Antibody Contacts on a Stress Responsive Alpha/Beta Barrel Protein

How does an antibody grip a surface crowded with charges? This site, on a stress responsive alpha/beta barrel protein from Actinomycetes, sets an aspartate-rich stretch beside helices bearing arginines and a little nonpolar surface. Covering such polar groups strips away their water, a cost that new interactions must repay.

Target: MISHLAVFRWHDDVDPADVERLCAALATLPAQIPELASYRFGPDLGLRAGNADFGVLAQLPDAAAVATYLDHPAHQDVVRTFTSVMVAQRATVQFVSG

Starting antibody Fv: VH: QVQLTESGPGLVAPSQSLSITCTVSGFSLTDYAMHWVRQPPGKGLEWLVVIYKKGKTYYNSALKSRLSISKDNSKSQVFLKMNSLQTDDTAMYYCARRLSSGYWGQGTTLTVSS VL: DIELTQSPATLSVTPGDSVSLSCRASQSVDRRFHWYQQKSHESPRLLIKYADQLESGIPSRFSGSGSGTDFTLSINSVETEDFGMYFCQQGHSKQNTFGGGTKLEIK

Folding the sequences together gives this model.
Amino acid sequence: MISHLAVFRWHDDVDPADVERLCAALATLPAQIPELASYRFGPDLGLRAGNADFGVLAQLPDAAAVATYLDHPAHQDVVRTFTSVMVAQRATVQFVSG
Amino acid sequence: QVQLTESGPGLVAPSQSLSITCTVSGFSLTDYAMHWVRQPPGKGLEWLVVIYKKGKTYYNSALKSRLSISKDNSKSQVFLKMNSLQTDDTAMYYCARRLSSGYWGQGTTLTVSS
Amino acid sequence: DIELTQSPATLSVTPGDSVSLSCRASQSVDRRFHWYQQKSHESPRLLIKYADQLESGIPSRFSGSGSGTDFTLSINSVETEDFGMYFCQQGHSKQNTFGGGTKLEIK
């Protein structure tokens, strides 16, 4: 099982309505991308100074499934509509998980 | 239900200072950036300044030495101050919530006349 | 500063015509780029955000395209209520800028 973790910092002008629409769009992906074993995402809770603004955690069975997810038209539509104009900084990592 | 209303002095003499207030309702200033934009009569739009939700500010570089912006989140008010007014500062002054959100006030006219 | 150059300055058309308005940025603004309409004696109205996203309540005859430096606002079958000024705006840099405007007027 592979975890794909993305962490975002927003542009300063991103507002709560933008984040809400992104969450609604991300919520539609598991039904469209059966390779997703689990899919969790949400805004940072603000528990510590210096945290990023948003996280996405996808779990997939193998590297081929990671590629299928990242290149999936539904995922690319979410990226084009939302994250491409909202994200100022991003970090991603894929690691082996249970 | 989102409303933005500008209020200001209307007429000011050259070399004096402008102070205008944007009063907002239907949203919190802790969630949105606020902008000031002006429009001289018969001319285009000129962006002046932004104050972001956490208080960071950026100013039009040509006007930076004369402008300041502040806000009072608890009163739902944003304040624009401009010093050393000249006749070419005559314009309609608008406040706007984050420019891509589409909410603008009706504007308040400033006339700078000797 | 990122300069936005709108062309043409004036566009004279008959209702029913389809038109395109151009805006060119001096540096890439990616898709953090917006289009506004301003009718006489009114505040600006947002039409298109992020280059191609139609704002709620705006008629579907309006569309936007482009990325980077070259952007187009298209109006399919101009209606009489569409005459007025059109401004482009970039929010990519810390210095927000507007274009000089295109006047859409009746021929």
């Amino acid at each position: 099982m592979i975890s794909h973790l993305a962490v975002f910092r927003w542009h300063d002008d991103v507002d709560p309505a933008d984040v809400e629409r992104l969450c609604a769009a991300l919520a539609t992906l598991p039904a469209q991308i059966p390779e997703l074993a689990s899919y969790r995402f949400g805004p940072d809770l603000g528990l510590r100074a210096g945290n990023a603004d948003f996280g996405v955690l996808a779990q997939l069975p193998d590297a081929a499934a990671v590629a299928t997810y990242l290149d999936h038209p539904a995922h690319q539509d979410v990226v084009r509509t939302f994250t491409s104009v909202m994200v100022a900084q991003r970090a991603t990592v894929q690691f082996v998980s249970g | 239900q989102v409303q933005l209303t500008e209020s200001g002095p209307g007429l000011v003499a050259p070399s004096q200072s402008l102070s205008i207030t944007c009063t907002v309702s239907g949203f919190s200033l802790t969630d949105y950036a606020m902008h000031w934009v002006r429009q001289p009569p018969g001319k285009g739009l000129e962006w002046l300044v932004v104050i972001y939700k956490k208080g960071k500010t950026y100013y039009n570089s040509a006007l930076k030495s004369r402008l300041s912006i502040s806000k009072d989140n608890s009163k739902s008010q944003v304040f624009l101050k401009m010093n050393s007014l000249q006749t070419d500062d005559t314009a309609m002054y608008y406040c706007a919530r984050r420019l891509s959100s589409g909410y603008w006030g009706q504007g308040t006219t400033l006339t700078v006349s000797s | 500063d990122i300069e936005l150059t709108q062309s043409p300055a004036t566009l004279s058309v008959t209702p029913g015509d389809s038109v395109s308005l151009s805006c060119r940025a001096s540096q890439s603004v990616d898709r953090r780029f917006h289009w506004y309409q301003q009718k006489s004696h009114e505040s600006p109205r947002l039409l298109i955000k992020y280059a191609d996203q139609l704002e709620s309540g705006i008629p579907s005859r309006f569309s936007g395209s482009g990325s980077g430096t070259d952007f187009t606002l298209s109006i399919n079958s101009v209606e009489t209520e569409d005459f007025g000024m059109y401004f482009c705006q970039q929010g990519h840099s810390k210095q927000n800028t507007f274009g000089g405007g295109t006047k859409l007027e009746i021929k």

No experiment stands behind these structures or outcomes; all are predictions. H: and L: mark the antibody's heavy and light chains, each numbered sequentially, and unprefixed residues belong to the target. Each mutant is compared with the parent, the best design up to that point.

Mutant 1. Problem: What follows from changing L:aspartate 30 to lysine, L:arginine 32 to glycine, L:glutamine 53 to leucine and L:histidine 92 to lysine? Solution: The mutant is inferior by the score. In the parent, L:Arg32 forms a salt bridge with Asp13, and L:Gln53 hydrogen-bonds to the Thr81 backbone. Neither replacement side chain can do this, but the mutant's pose is too uncertain to assign blame.

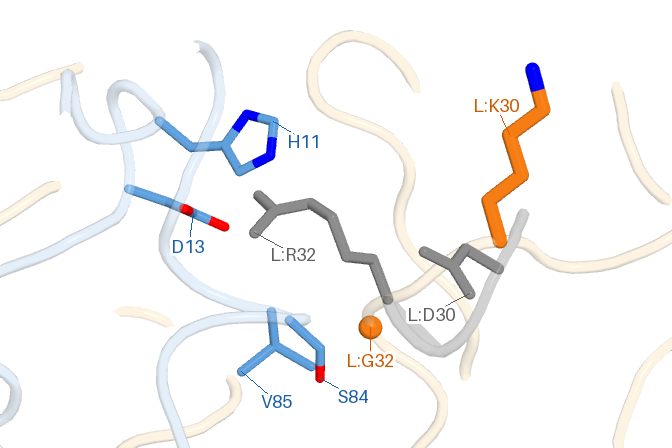
L:arginine 32 to glycine and L:aspartate 30 to lysine near His11, Asp13 and Val85, with old side chains gray, new ones orange and target residues blue. Each close-up shows one of several predicted models, with close polar atoms joined by dashes; only those that persist from model to model count as bonds in the text.

Mutant 2. Problem: What about H:aspartate 31 to proline, L:arginine 31 to methionine, L:arginine 32 to tyrosine and L:tyrosine 50 to aspartate? Solution: The result is far inferior, with no reliable pose. Both CDR-L1 arginines disappear, and a charge replaces the ring lying against Val85. Either change could plausibly hurt, as could proline where H:Asp31 meets Pro16.

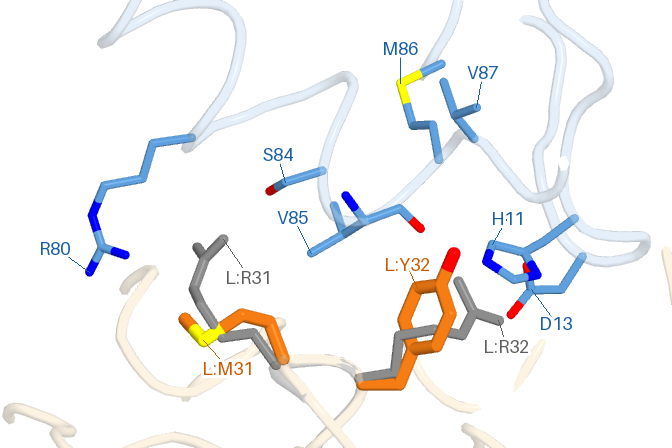
L:arginine 32 to tyrosine and L:arginine 31 to methionine, laid onto the parent's pose near Asp13, Arg80 and Val85.

Mutant 3. Problem: How does L:arginine 31 to tryptophan fare alone? Solution: The score rates it inferior. Arginine hydrogen-bonds to Ser84 and the Arg80 backbone while resting against Arg80 and Val85. Tryptophan instead lies against His11 and Val85 and bonds to the Val85 backbone, a bond L:Arg32 loses. The original bonds apparently outweigh arginine's like charge near Arg80.

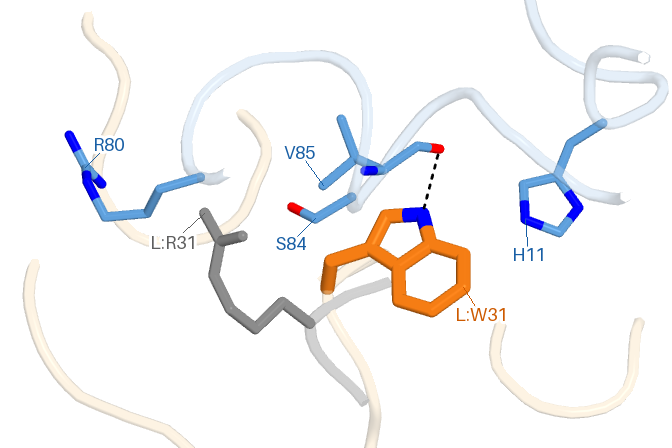
L:arginine 31 to tryptophan among His11, Arg80, Ser84 and Val85.

Mutant 4. Problem: And L:arginine 31 to histidine? Solution: This too is inferior. Histidine only grazes Val85 and makes neither of arginine's hydrogen bonds. With both rings falling short, the position seems to suit a long, flexible hydrogen-bond donor.

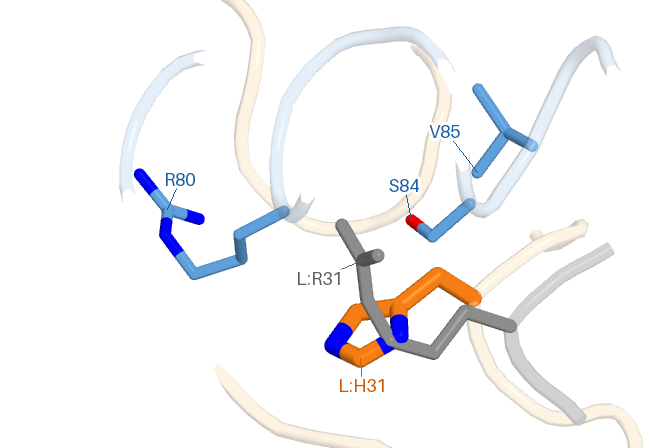
L:arginine 31 to histidine beside Arg80, Ser84 and Val85.

Mutant 5. Problem: Next door, what does L:arginine 32 to asparagine do? Solution: The score is about level, and the parent stays. Asparagine gives up the Asp13 salt bridge, the Val85 backbone bond and the His11 contact, while L:Arg31 slips off Val85. The contacts do not explain this tolerance, which warns against assuming every salt bridge is essential.

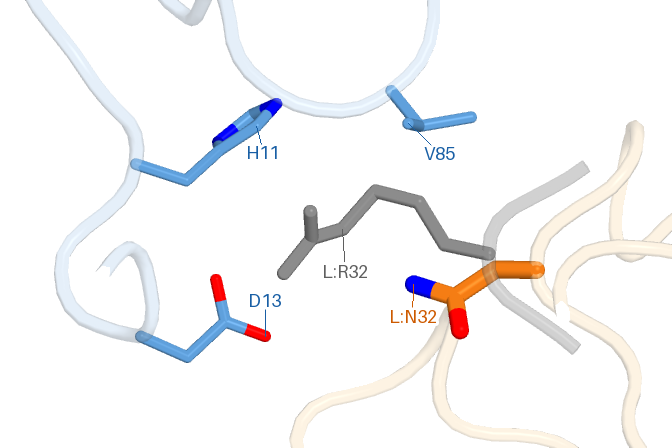
L:arginine 32 to asparagine near His11, Asp13 and Val85.

Mutant 6. Problem: What comes of H:leucine 99 to glycine in CDR-H3? Solution: Superior by the score, this mutant becomes the parent. Neither residue touches the target steadily. Elsewhere, L:Gln53 gains a hydrogen bond to Arg21, and H:Arg98 loses its packing and backbone bond with Asp13. Glycine may let the loop settle differently, an indirect effect.

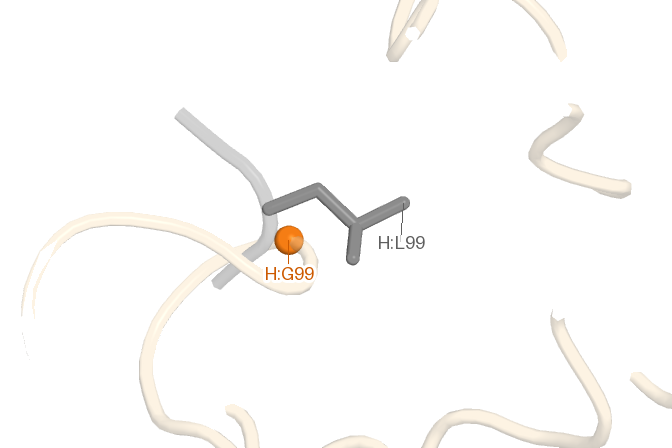
H:leucine 99 to glycine, with no target residue close enough to draw.

Mutant 7. Problem: What happens with H:tyrosine 58 to serine, L:glycine 91 to serine, L:histidine 92 to asparagine and L:asparagine 96 to tyrosine? Solution: The mutant is superior, and all four substitutions carry forward. L:Ser91 brushes Asp13 as glycine did, L:Tyr96 now does too, and the other two stay out of contact. New salt bridges join H:Arg98 to Asp13 and L:Lys94 to Asp12. The set may position existing charges better against the acidic loop.

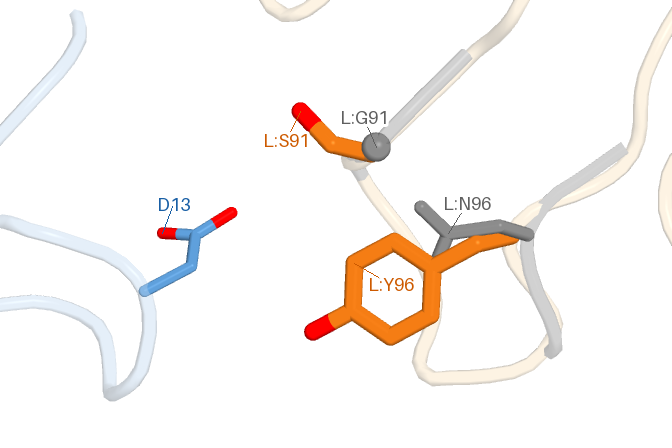
L:glycine 91 to serine and L:asparagine 96 to tyrosine beside Asp13.

Mutant 8. Problem: Where do L:arginine 31 to tyrosine, L:arginine 32 to serine, L:serine 91 to tyrosine and L:tyrosine 96 to lysine lead? Solution: By the score, the mutant is far inferior. L:Tyr31 rests on His11 without the bonds to Arg80 and Ser84, L:Ser32 only skims Asp13, and the L:Lys94 bridge to Asp12 disappears. L:Lys96 finds no partner. The loss probably reflects several polar contacts failing together.

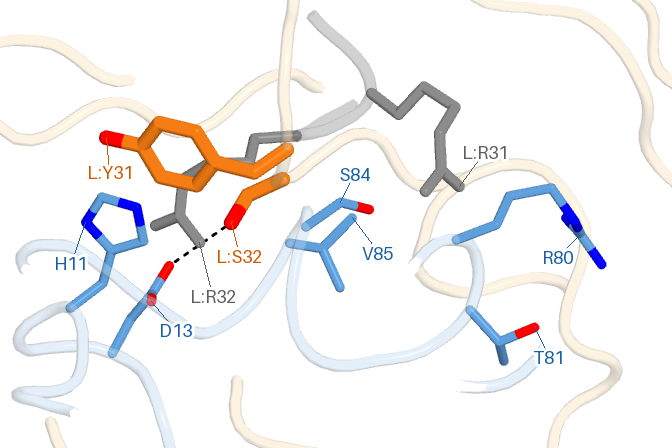
L:arginine 31 to tyrosine and L:arginine 32 to serine near His11, Asp13, Arg80 and Ser84.

Mutant 9. Problem: Suppose we change H:tyrosine 32 to phenylalanine, H:serine 100 to glycine, L:arginine 31 to asparagine and L:arginine 32 to glutamine? Solution: This combination is far inferior and cannot be placed with confidence. The amides lack the arginines' reach and charge, and glycine lacks the hydroxyl with which H:Ser100 bonds to Arg21. Their separate effects remain unknown.

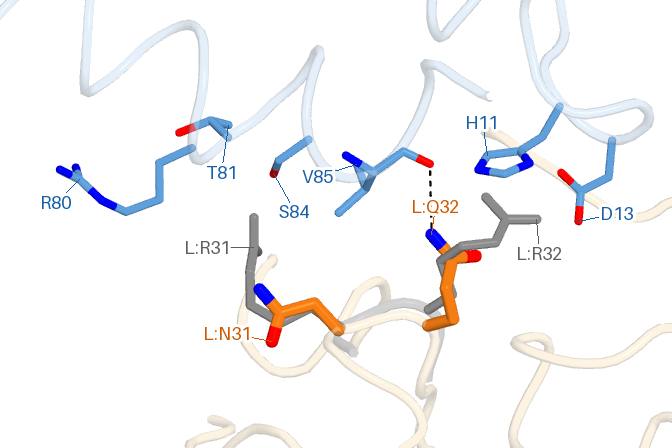
L:arginine 31 to asparagine and L:arginine 32 to glutamine near Asp13, Arg80, Ser84 and Val85.

Mutant 10. Problem: What is the effect of H:aspartate 31 to glycine in CDR-H1? Solution: The score hardly moves, so the parent is kept. Aspartate lies against Pro16, whereas glycine just brushes Asp15 and Pro16. That packing seems to contribute little.

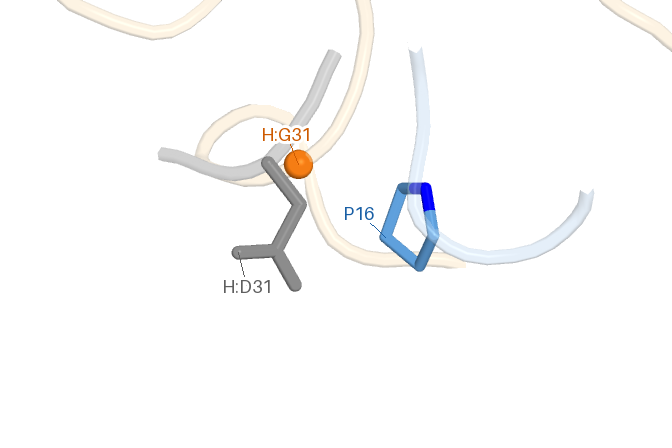
H:aspartate 31 to glycine beside Pro16.

Mutant 11. Problem: How about L:tyrosine 50 to methionine in CDR-L2? Solution: Methionine proves inferior. Both side chains rest against Val85, so the contacts alone do not explain the difference. A rigid, flat ring may cover the valine better than a flexible chain.

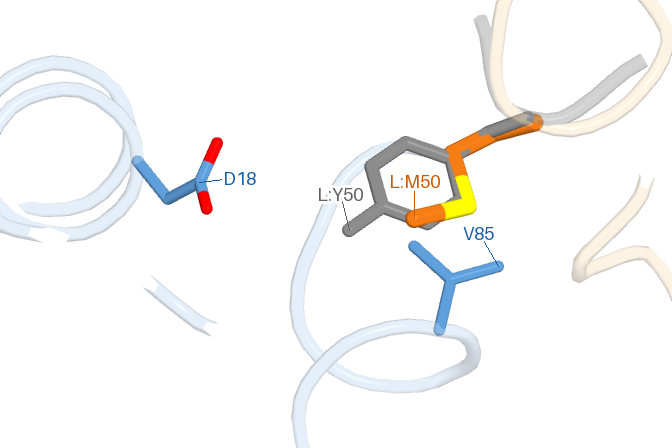
L:tyrosine 50 to methionine near Asp18 and Val85.

Mutant 12. Problem: What results from H:tyrosine 52 to aspartate, H:serine 100 to tyrosine, L:aspartate 52 to serine and L:tyrosine 96 to phenylalanine? Solution: The score finds the mutant inferior. H:Asp52 puts negative charge near Asp12, H:Tyr100 loses serine's bonds to Asp15 and Arg21, and L:Ser52 gives up the Arg80 salt bridge. H:Lys56 also releases Asp12. New bridges from H:Arg98 to Asp15 and L:Lys49 to Asp18 apparently do not compensate.

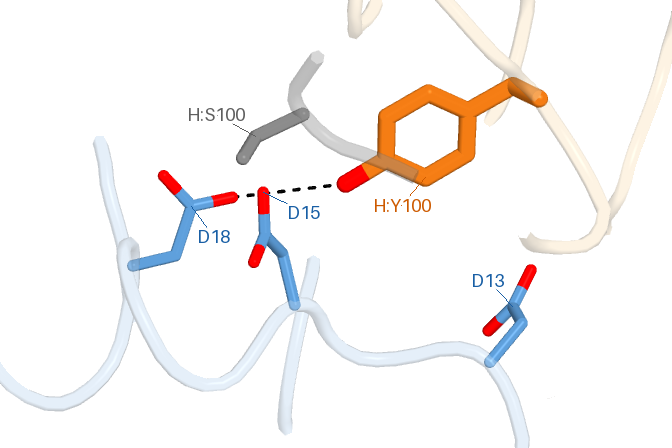
H:serine 100 to tyrosine near Asp13, Asp15 and Asp18, with the parent laid onto the new pose.

Mutant 13. Problem: What does H:arginine 98 to leucine do by itself? Solution: It roughly ties with the parent, which stays. The salt bridge to Asp13 goes, as does the bond from the H:Ser100 backbone to Asp15. Perhaps the bridge barely repays its cost in lost water, or L:Arg32 already satisfies Asp13.

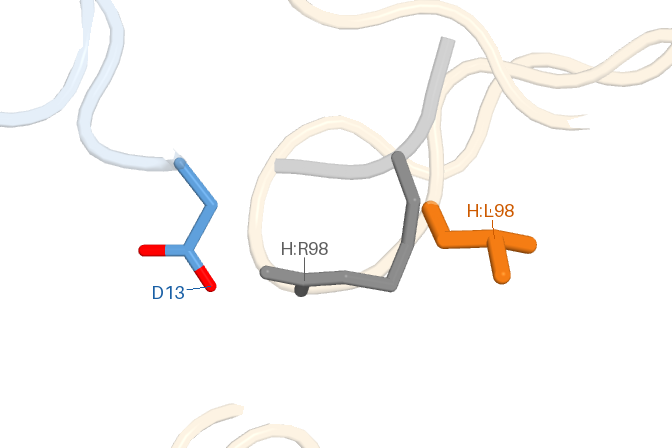
H:arginine 98 to leucine beside Asp13.

Mutant 14. Problem: Now combine H:arginine 98 to leucine with H:aspartate 31 to tryptophan, H:tyrosine 52 to glutamate and L:aspartate 30 to lysine: what follows? Solution: The mutant is superior by the score and becomes the parent. H:Trp31 and H:Leu98 touch the target only lightly, L:Lys30 has no steady contact, and H:Glu52 lies against Asp12 despite their like charges. H:Lys56 loses Asp12, but L:Lys49 bridges to Asp18, H:Tyr32 bonds to Asp15, and H:Ser100 trades its bond to Asp15 for one to that residue's backbone. This rearrangement may explain the gain, though no single substitution can claim it.

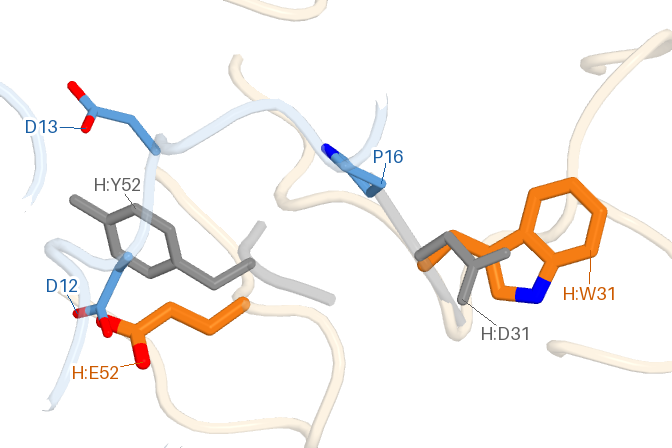
H:tyrosine 52 to glutamate and H:aspartate 31 to tryptophan near Asp12, Asp13 and Pro16.

Mutant 15. Problem: How do H:tyrosine 32 to phenylalanine, L:arginine 32 to glutamate, L:aspartate 52 to serine and L:tyrosine 96 to valine compare? Solution: They are far inferior, and no dependable pose emerges. In the parent's arrangement, glutamate would face Asp13 with like charge, phenylalanine could not bond to Asp15, and serine could not form the Arg80 salt bridge. Any of these may contribute.

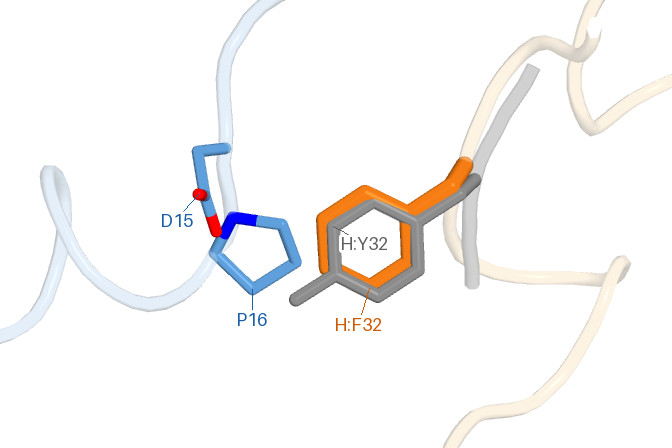
H:tyrosine 32 to phenylalanine, laid onto the parent's pose beside Asp15 and Pro16.

Mutant 16. Problem: What if we revert H:tryptophan 31 to aspartate and H:glutamate 52 to tyrosine, adding H:methionine 34 to valine and L:glutamate 55 to asparagine? Solution: The score is essentially unchanged, and the parent remains. H:Asp31 rests on Pro16, H:Tyr52 covers Asp12 and Asp13, and H:Lys56 regains Asp12. The recently gained bonds to Asp15 and Asp18 vanish. The two contact patterns seem comparable, so neither H:Trp31 nor H:Glu52 looks essential.

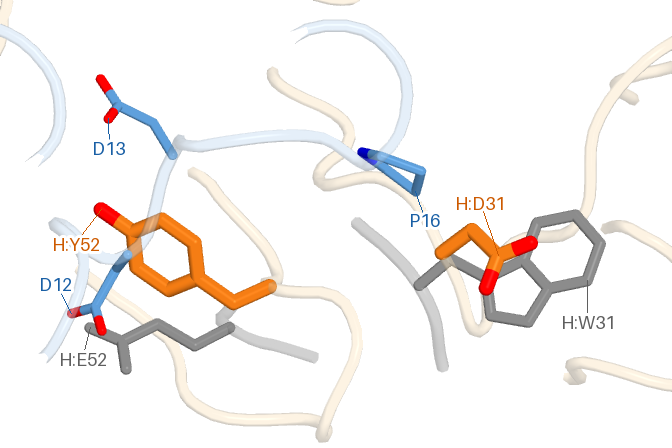
H:glutamate 52 to tyrosine and H:tryptophan 31 to aspartate near Asp12, Asp13 and Pro16.

Mutant 17. Problem: What comes of H:glutamate 52 to arginine, H:serine 101 to threonine, L:glutamine 53 to leucine and L:tyrosine 96 to histidine? Solution: The mutant is far inferior by the score. H:Arg52 gains a salt bridge to Asp12, and L:Tyr50 bonds to Asp18. However, H:Tyr32, H:Ser100 and position H:101 all lose hydrogen bonds to Asp15, while L:Leu53 lies against Arg21 and Thr81 without glutamine's bond to the Thr81 backbone. Those losses probably outweigh the improved charge pairing.

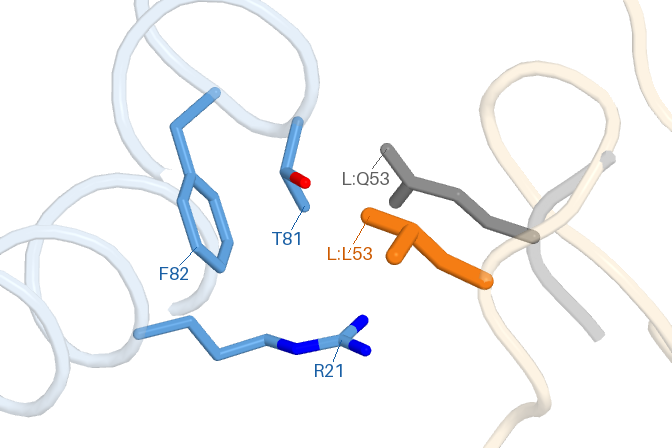
L:glutamine 53 to leucine near Arg21, Thr81 and Phe82.

The best design is mutant 14, which also carries the substitutions of mutants 6 and 7. It is far superior to the start by the score, and its interface is predicted with confidence.

Final design: VH: QVQLTESGPGLVAPSQSLSITCTVSGFSLTWYAMHWVRQPPGKGLEWLVVIEKKGKTSYNSALKSRLSISKDNSKSQVFLKMNSLQTDDTAMYYCARLGSSGYWGQGTTLTVSS VL: DIELTQSPATLSVTPGDSVSLSCRASQSVKRRFHWYQQKSHESPRLLIKYADQLESGIPSRFSGSGSGTDFTLSINSVETEDFGMYFCQQSNSKQYTFGGGTKLEIK

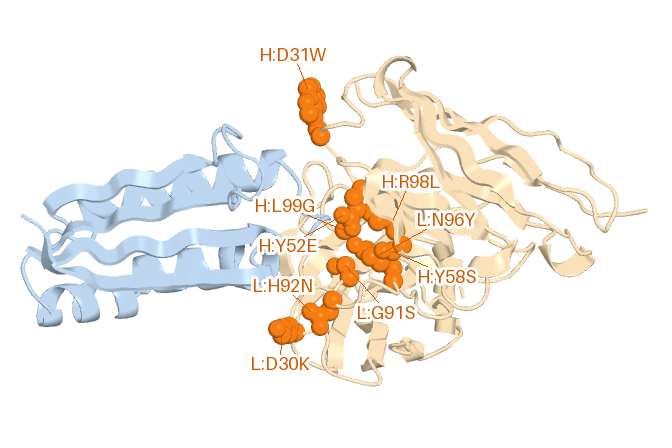
The final complex, with the target pale blue, the antibody pale orange and side chains that differ from the start as orange spheres.

What, then, does this target want? On its helical side, the predictions favor a long hydrogen-bond donor at L:31, where arginine reaches Ser84 and the Arg80 backbone, and tyrosine at L:50 against Val85. These have the clearest support from single substitutions. The best design also keeps an acid at L:52 for Arg80 and an amide at L:53 for the Thr81 backbone, though neither is tested alone.

Along the acidic stretch, the predictions favor hydroxyls at H:32, H:100 and H:101 around Asp15 and Asp18, with glycine at H:99 beside them. L:Lys94, L:Arg32 and L:Lys49 supply positive partners for Asp12, Asp13 and Asp18, respectively, and L:Ser91 adds a hydrogen bond to Asp13. Positions H:31 and H:98 are tolerant, and L:32 accepts asparagine in the starting design.

The predictions argue against rings at L:31, methionine at L:50, replacing both CDR-L1 arginines together, and giving up several hydrogen bonds for one new salt bridge.